# Exploring a nanobody's interface with str0998

The target is the UPF0223 protein str0998 from Streptococcus thermophilus.

Target sequence: MTKGNYSYPLDPSWSTEEITTVLHFLSQVEKAYESKVDRDQLLEAYKAFKTVVPGKASEKQLDKAFQEASGFSTYQAVRAAKAKEKGFVTLGK

Starting nanobody, numbered sequentially along the chain: EVQLVESGGGLVQPGRSLTLSCAASGFTAPIVMRTWYRQAPGKQRELVAFIIGPQIYYADSVKGRFTISRDNAKNSIYLQMNSLRPEDTALYYCAAISAVYPGSTEFDSYWGQGTQVTVSS

Predicted starting complex, target first:
Amino acid sequence: MTKGNYSYPLDPSWSTEEITTVLHFLSQVEKAYESKVDRDQLLEAYKAFKTVVPGKASEKQLDKAFQEASGFSTYQAVRAAKAKEKGFVTLGK
Amino acid sequence: EVQLVESGGGLVQPGRSLTLSCAASGFTAPIVMRTWYRQAPGKQRELVAFIIGPQIYYADSVKGRFTISRDNAKNSIYLQMNSLRPEDTALYYCAAISAVYPGSTEFDSYWGQGTQVTVSS
């Protein structure tokens, strides 16, 4: 799997700052599957991501597109992080 | 040192064509997105086209006239601009988004200085 070379579900109307915010969150999800990611850092990235993608429908569409491209689920990563009080999220592929 | 260098701009008559180039160098992490922007005097910056993996996007104002492409061996992207119109007059510059270092989850944008395209009778 080549990191950063598959299609990210980015919106052309976003500013470059919004794009880097979304990429930060998606890369945290990638780390959760590929190795491990700090639970608090993933949730903080998710919070920033939600300022760019606040609607549930838009979030679900982005998650579906990302999962089709990468095999990784943003929903499952955030759910796993929320189920912990501290530590790392490790999902495996 | 990270650099993006545009070239190929110039003065052309309406209806003519130009090809812009953007060469990237000095990146230590893979580039995840490459973009052409343009900005005319007194106007806001406008997204023209981008490439992310196999995905390509064009702004409605340039669809069918402009084509973005890349050459990975030269670490470059191009913008073929056909059927140029006076409203295409702008400073054209490329941008790249990459992780700040290999393995980082922090991303940043990198920008070229631009190449001027002027379409005038």
């Amino acid at each position: 799997m080549t990191k950063g070379n598959y299609s990210y579900p980015l919106d052309p109307s976003w500013s470059t700052e919004e794009i880097t915010t979304v990429l930060h969150f998606l890369s945290q999800v990638e780390k959760a599957y590929e190795s491990k990611v700090d639970r608090d850092q993933l949730l903080e990235a998710y919070k920033a991501f939600k300022t760019v993608v606040p609607g549930k429908a838009s979030e679900k569409q982005l998650d579906k597109a990302f999962q089709e491209a990468s095999g990784f689920s943003t929903y499952q990563a955030v759910r796993a992080a929320k189920a912990k009080e501290k530590g790392f999220v490790t999902l495996g592929k | 040192e990270v650099q993006l260098v545009e070239s190929g701009g110039g003065l052309v008559q309406p209806g003519r064509s130009l090809t812009l180039s953007c060469a990237a160098s000095g990146f230590t992490a893979p580039i995840v997105m490459r973009t052409w922007y343009r900005q005319a005097p007194g106007k806001q910056r406008e997204l023209v086209a981008f490439i992310i993996g196999p995905q390509i996007y064009y702004a409605d104002s340039v669809k069918g006239r402009f084509t973005i492409s890349r050459d990975n061996a030269k670490n470059s992207i191009y913008l073929q601009m056909n059927s140029l119109r006076p409203e295409d007059t702008a400073l054209y510059y490329c941008a790249a988004i990459s992780a700040v270092y290999p393995g980082s989850t922090e991303f940043d944008s990198y920008w070229g200085q631009g190449t001027q395209v002027t379409v005038s009778s």

All structures and shifts in binding described here are computed predictions, unconfirmed by measurement.

## 1. G103D, F107W, S109N

In the binder's CDR3, G103 makes a backbone hydrogen bond to target K31, F107 rests against target T20, L23, H24 and S27, and S109 grazes target T16. What do G103D, F107W and S109N do?

The mutant ranks far lower, so the starting design remains our template. No reliable complex emerges to explain why.

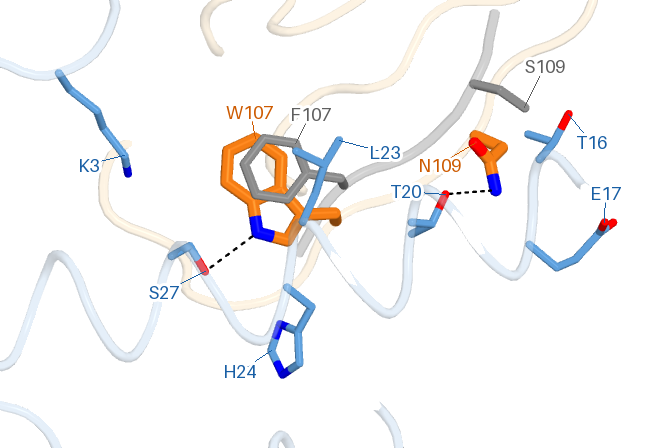
F107W and S109N near target T16, T20, L23 and S27, with old side chains gray, new ones orange and target residues blue. Only one of the repeated predictions is pictured each time, with dashes for its possible hydrogen bonds; some don't hold up in repeat predictions, and the text doesn't count them.

## 2. I52Q, F107W, S109N

I52, in CDR2, lies against target L10. What if I52Q accompanies F107W and S109N instead?

This mutant ranks higher and becomes the template. Q52 hydrogen-bonds with target S7 and the Y8 backbone, W107 with target S27 and the L23 backbone, and N109 settles against target T16. The glutamine amide and tryptophan ring NH offer bonds the old side chains could not, which may help, though no change is isolated.

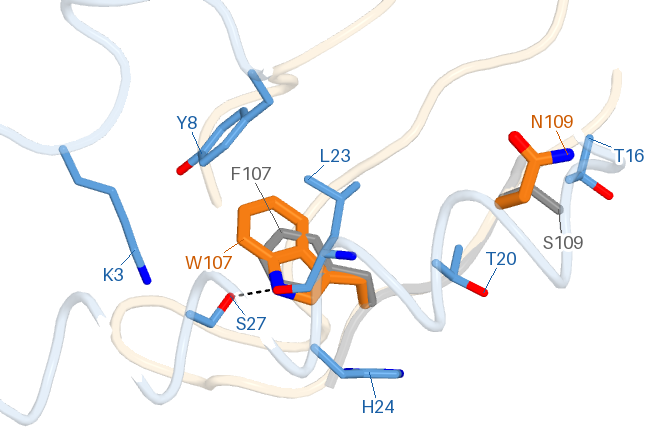
F107W and S109N beside target Y8, T16, T20, L23 and S27.

## 3. A99K, G103D

In this template, neither A99 nor G103 in CDR3 holds a lasting contact. How do A99K and G103D fare?

They are predicted to boost binding, and both are kept. K99 only brushes target S27, and D103 target K31, while binder W107 trades target H24 for Y8. Aspartate may complement the lysine's positive charge, but such light contacts explain little. All the first mutant's changes are now present, so context evidently matters.

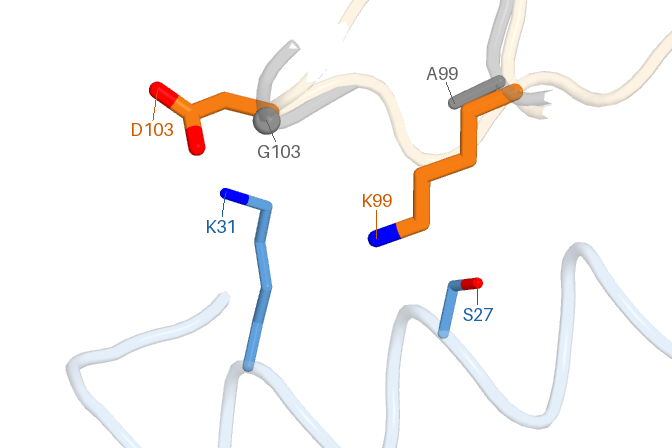
G103D and A99K with target S27 and K31.

## 4. Q52I, G53N, W107F

Q52 lies along target S7, Y8 and L10, G53 grazes S7, and W107 covers target Y8, T20 and L23. What follows from Q52I, G53N and W107F?

The ranking holds about level, and the template stays. The hydrogen bonds from 52 and 107 vanish, but I52 meets target Y8, L10 and L23, and F107 meets M1, T20, L23, H24 and S27. N53 skims target G4. Nonpolar packing plausibly compensates for the lost bonds.

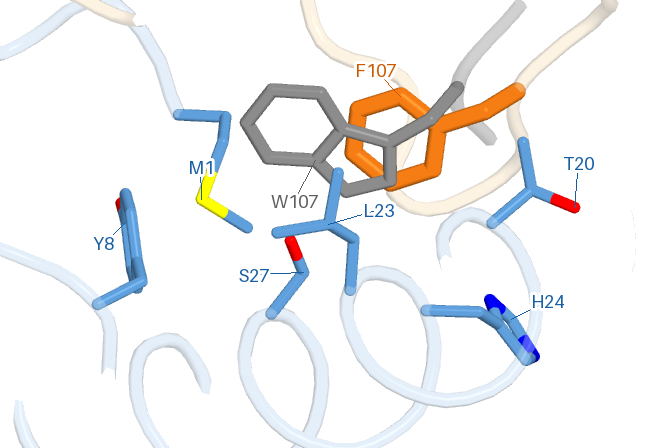
W107F among target M1, Y8, T20, L23, H24 and S27.

## 5. T105H, W107L

T105, in CDR3, fits against S27, Q28 and K31 of the target helix and hydrogen-bonds to H24 and Q28. W107 sits on the same helix. Where do T105H and W107L take us?

Far lower in the ranking, with no dependable model of the complex. Histidine may crowd threonine's site, and leucine may cover too little of tryptophan's.

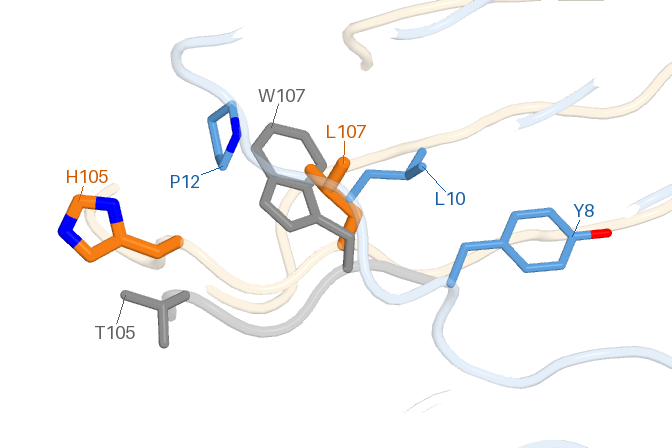
W107L and T105H with target Y8, L10 and P12, the old binder overlaid on the new pose.

## 6. I97N, D103W, W107I

Within CDR3, I97 contacts target I19, D103 brushes K31, and W107 bonds to L23 and S27. What would you expect of I97N, D103W and W107I?

They are predicted to diminish binding sharply, and the binder's placement is uncertain. Putting a polar amide against hydrophobic target I19 could be costly, as could removing the ring at 107.

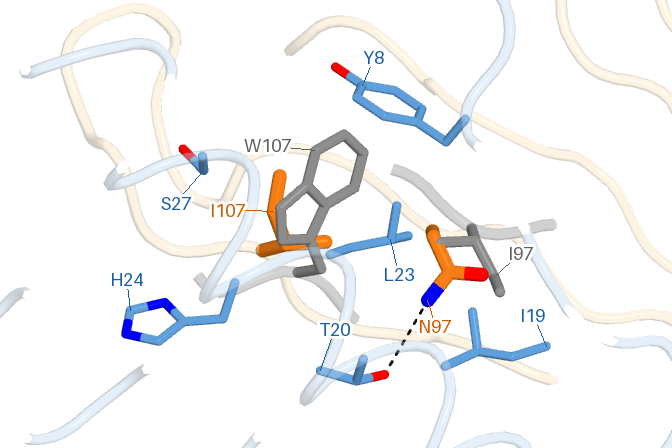
W107I and I97N near target Y8, I19, T20 and L23.

## 7. F50L, E106H, W107T

F50, in CDR2, leans on target P12, while E106 skims target H24 and W107 covers T20 and L23. How about F50L, E106H and W107T?

This mutant ranks far below the template and yields no trustworthy pose. Aromatic rings offer broad faces to proline and other nonpolar residues, so losing both is a plausible cause.

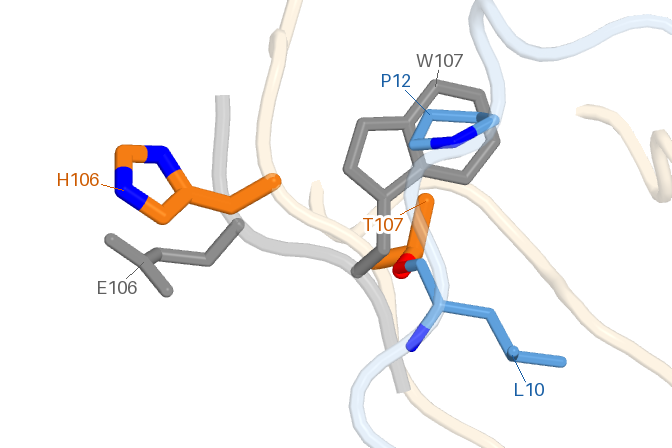
W107T and E106H with target L10 and P12, the old binder overlaid on the new pose.

## 8. Q52I, P54E, W107F

Q52 bonds to the target loop at S7 and Y8, P54 grazes S7, and W107 bonds to the helix. What comes of Q52I, P54E and W107F?

The mutant ranks lower. I52 and F107 pack much as in mutant 4, though without target M1, and E54 meets target G4. Binder T105 and N109 lose packing against target Q28 and T16, respectively. Suspicion falls on P54E, but the two mutants also differ at 53.

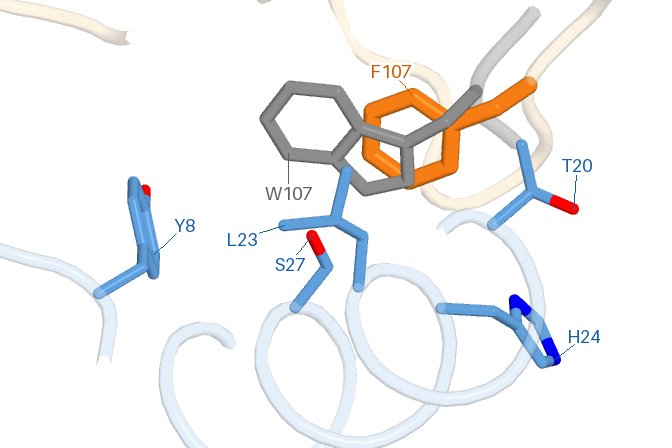
W107F beside target Y8, T20, L23, H24 and S27.

## 9. M33I, Q52H, W107H

M33, in CDR1, lightly touches target L10 and I19, while Q52 bonds to the loop and W107 to the helix. What happens with M33I, Q52H and W107H?

Predicted binding diminishes greatly. I33 meets target L10, and H52 keeps the bond to Y8 but loses that to S7. H107 retains only target T20 and L23, without hydrogen bonds, suggesting its smaller ring underfills the site.

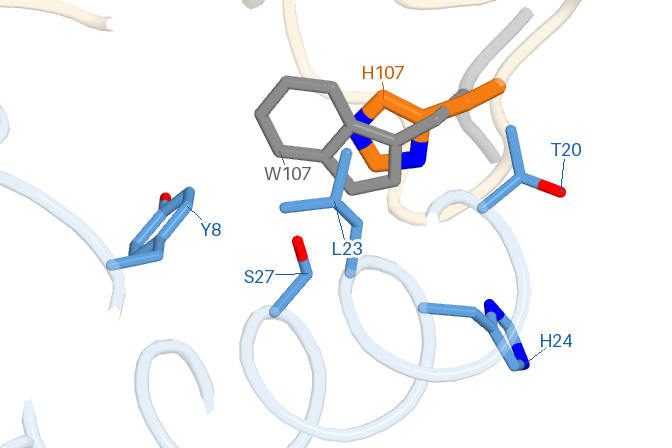
W107H among target Y8, T20, L23, H24 and S27.

## 10. T105S, D108I

T105 nestles against target S27, Q28 and K31, and D108 just reaches target T20. Which way do T105S and D108I move the design?

It ranks lower. S105 keeps the backbone bond to target H24 but loses the packing and the bond to Q28. I108 still only grazes target T20. Binder K99 gains a salt bridge to target E30, yet approaches the like-charged K3. Threonine's methyl group probably supplies packing and orients its hydroxyl.

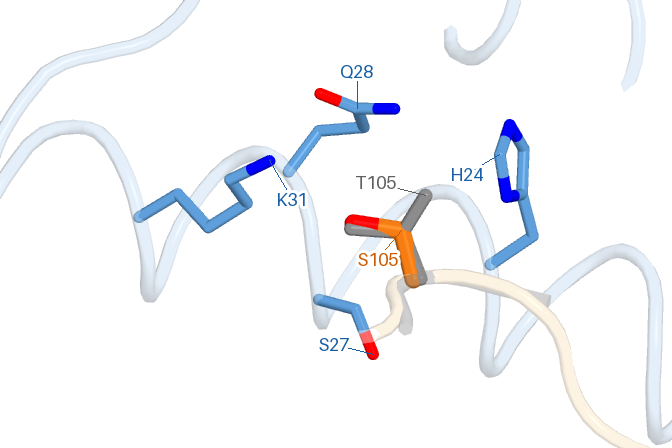
T105S with target H24, S27, Q28 and K31.

## 11. Q52E, P54Q, D103Y

Q52 bonds to target S7 and Y8, while P54 and D103 skim target S7 and K31. What is the effect of Q52E, P54Q and D103Y?

Together they are predicted to diminish binding. E52 keeps the bond to Y8 but not S7, Q54 remains marginal, and Y103 finds no lasting partner. The cost may lie in that lost bond, or in removing the negative charge near target K31.

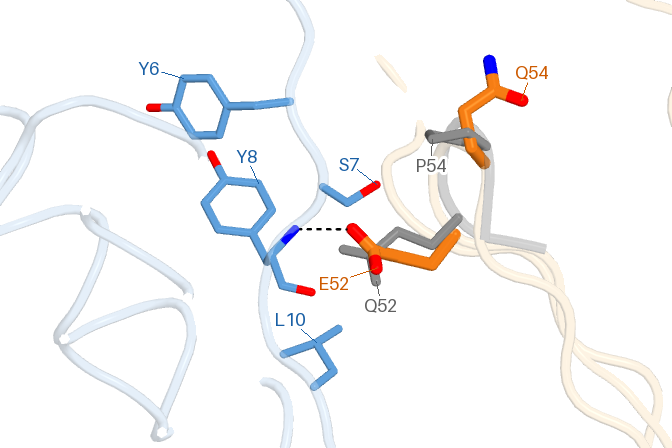
Q52E and P54Q beside target Y6, S7, Y8 and L10.

## 12. Q52I, W107F, N109S

Q52 and W107 bond to the target's loop and helix, and N109 rests on target T16. What if Q52I, W107F and N109S restore the starting residues?

The ranking is essentially unchanged, and the template stands. I52 and F107 pack as in mutant 4, S109 grazes target T16, and binder Y37 hydrogen-bonds to T16. Only A99K and G103D separate this mutant from the start, suggesting that pair helps without Q52 and W107.

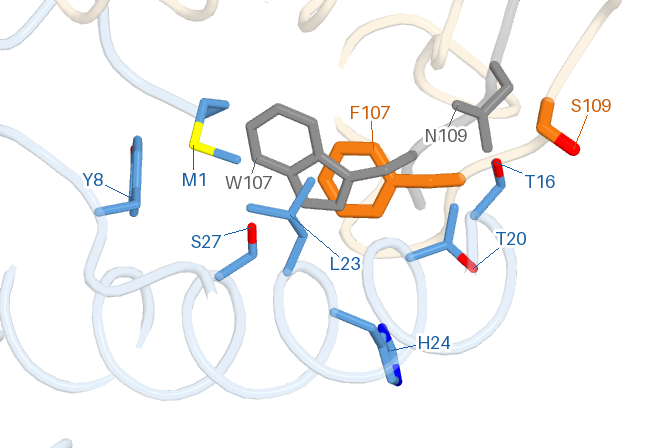
W107F and N109S near target M1, T16, T20, L23 and S27.

## 13. G53F, D103Q, W107H

G53 brushes target S7, D103 brushes K31, and W107 spans Y8, T20 and L23. How do G53F, D103Q and W107H compare?

They rank lower. F53 merely skims target N5, Y6 and S7, and Q103 holds no contact. As in mutant 9, H107 loses target Y8 and the hydrogen bonds to the helix, a likely contributor.

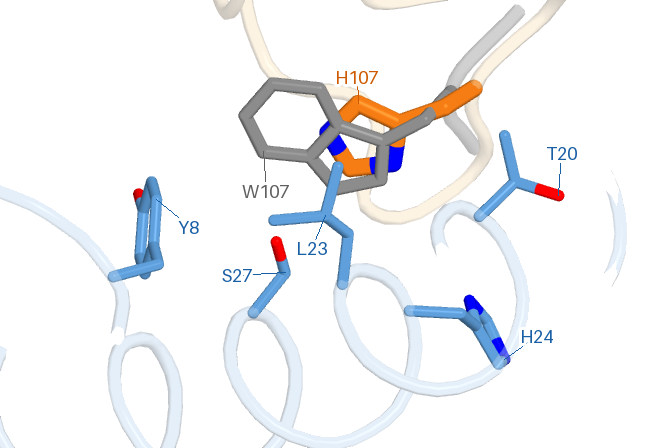
W107H with target Y8, T20, L23, H24 and S27.

## 14. Q52R, K99P, W107F

Q52 lines the target's S7 to L10 stretch, K99 grazes target S27, and W107 bonds to that serine. What do you make of Q52R, K99P and W107F?

The mutant ranks much lower, without a credible bound arrangement. Since F107 is tolerated alongside I52, the likelier culprits are a long, charged arginine at 52 or a proline distorting CDR3.

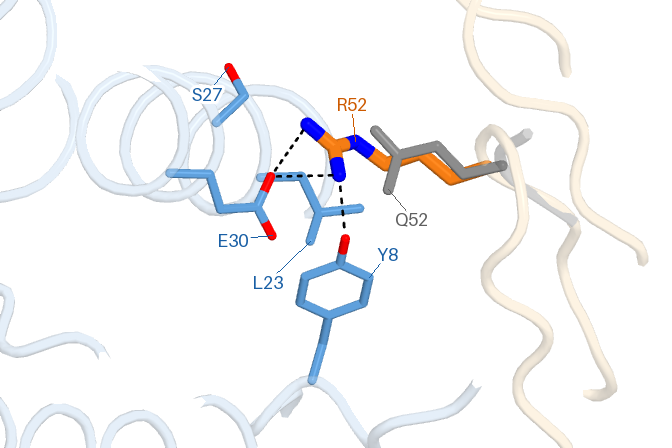
Q52R with target Y8, L23, S27 and E30, the old binder overlaid on the new pose.

## 15. Y57L, T105H

Y57, in CDR2, presses on target P12, and T105 bonds to target H24 and Q28. What results from Y57L and T105H?

Binding is predicted to diminish steeply, and no reliable contacts can be read. Both mutants carrying T105H fare badly, hinting that its ring fits poorly, though each also gives up an aromatic contact elsewhere.

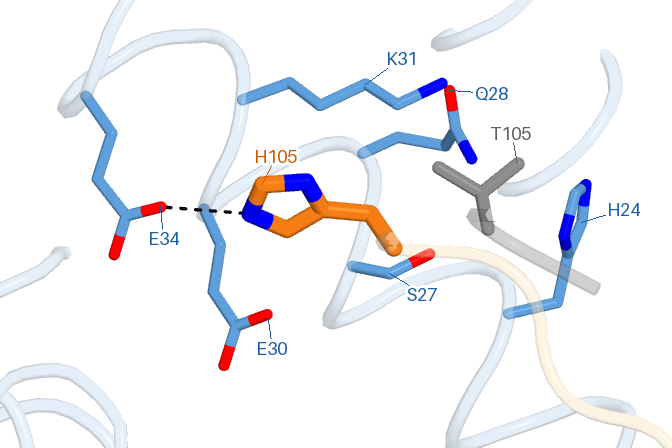
T105H near target H24, S27, Q28 and K31.

## 16. P54T, D108E, N109S

P54 and D108 lightly touch target S7 and T20, and N109 sits against target T16. Where do P54T, D108E and N109S land?

The mutant ranks higher and becomes the template. T54 has no lasting contact, E108 still grazes target T20, and S109 lies against T16. These contacts do not explain the gain.

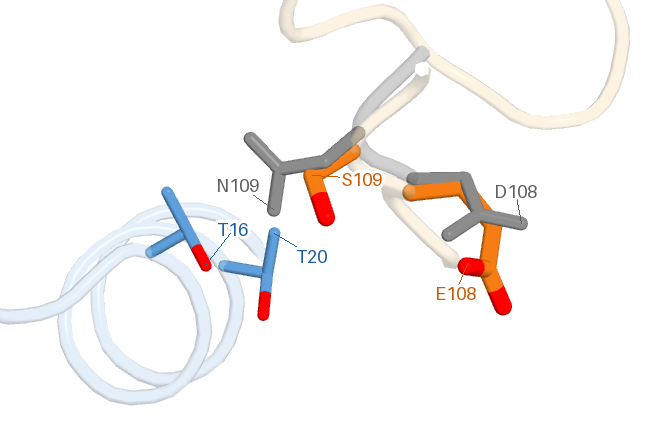
N109S and D108E beside target T16 and T20.

## 17. F50I, E106M, W107Y

F50 rests on target P12, E106 skims H24, and W107 covers Y8, T20 and L23. What do F50I, E106M and W107Y bring?

A lower ranking. I50 retains target P12 and M106 packs against H24, but Y107 loses Y8 and the bonds to L23 and S27. Tyrosine's hydroxyl apparently cannot stand in for tryptophan's NH here.

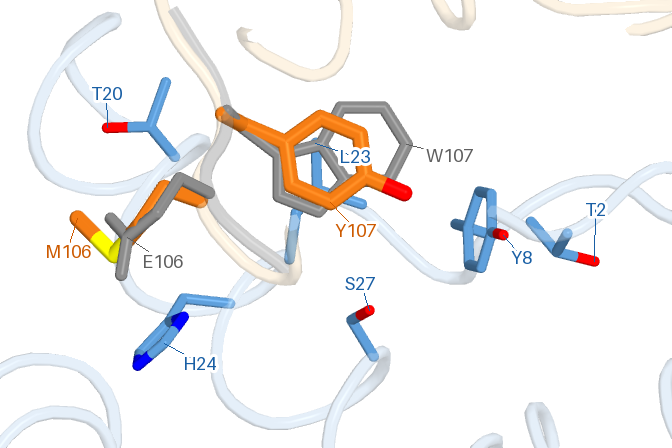
W107Y and E106M among target Y8, T20, L23, H24 and S27.

## 18. A29L, T105G, W107F

A29, in CDR1, has no regular partner, while T105 and W107 both grip the target helix. How does the design respond to A29L, T105G and W107F?

It ranks far lower. L29 stays unengaged, and F107 covers target T20, L23 and H24. G105 makes backbone bonds to target H24 and S27, but threonine's packing and its bond to Q28 are gone, probably a major cost. Binder Y57 also leaves target P12.

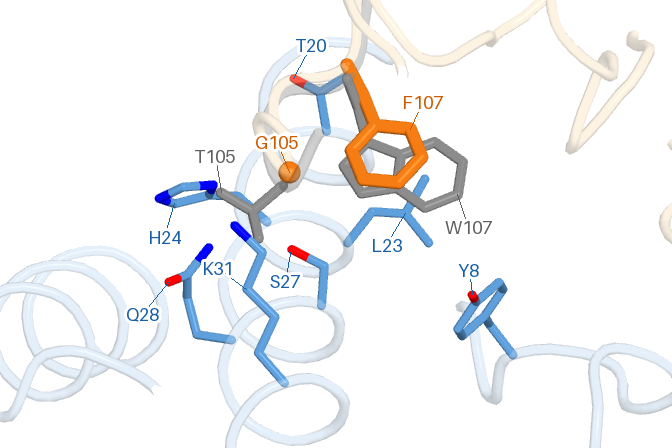
W107F and T105G with target L23, H24, S27, Q28 and K31.

## 19. T105Y, W107D, S109I

Along the target helix, T105 bonds to Q28, W107 covers L23, and S109 meets T16. What about T105Y, W107D and S109I?

They are predicted to diminish binding severely. The binder moves to another surface, where Y105 contacts target E59, K60, D63 and Y75, D107 forms a salt bridge with target R79, and I109 has no steady partner. Bulk at 105 and charge at 107 probably suit the original site poorly.

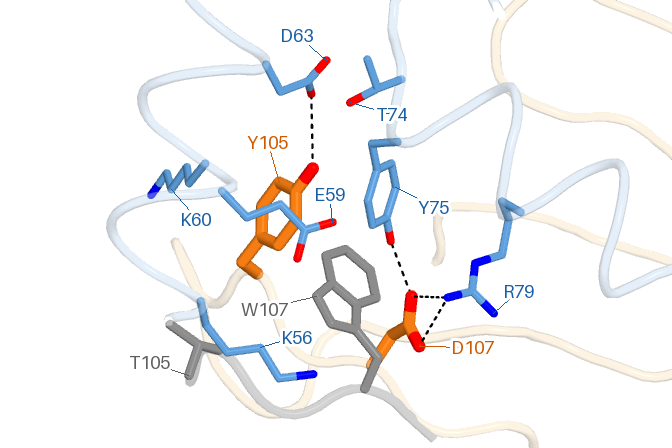
T105Y and W107D with target E59, K60, D63, Y75 and R79, the old binder overlaid on the new pose.

## What does this target want?

Mutant 16 is the best design, ranking far higher than the start, with a confidently predicted interface. It carries I52Q, P54T, A99K, G103D, F107W and D108E.

Final sequence: EVQLVESGGGLVQPGRSLTLSCAASGFTAPIVMRTWYRQAPGKQRELVAFIQGTQIYYADSVKGRFTISRDNAKNSIYLQMNSLRPEDTALYYCAAISKVYPDSTEWESYWGQGTQVTVSS

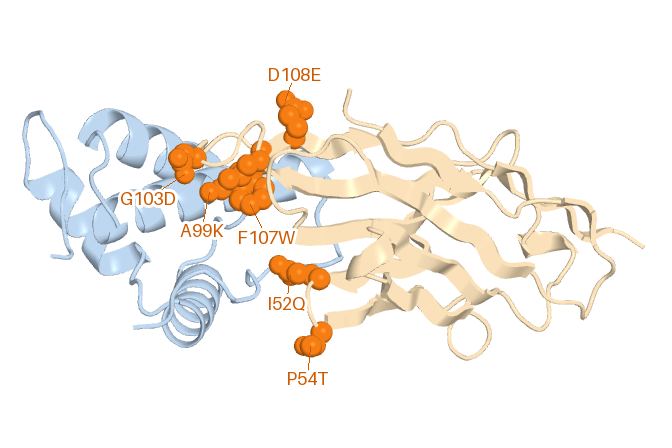
The final complex, target pale blue and binder pale orange, with side chains that differ from the start as orange spheres.

Against the target helix, the predictions favor threonine at binder position 105, compact yet able to pack and hydrogen-bond, and a large aromatic at 107. Tryptophan there, with glutamine at 52 bonding to the target loop, does about as well as phenylalanine with isoleucine.

Around these, the favored design keeps aromatic F50 and Y57 on target P12, hydrophobic M33 and I97 on target I19, V32 on target Y8, and Y37, S109 and W111 on target T16. Binder K99 and D103 are favored as a pair, and T54, E108 and S109 as a group.

The predictions argue against shrinking or enlarging 105, placing histidine, tyrosine or nonaromatic residues at 107, and removing the rings over target P12, although each of those changes is seen only in combination with others.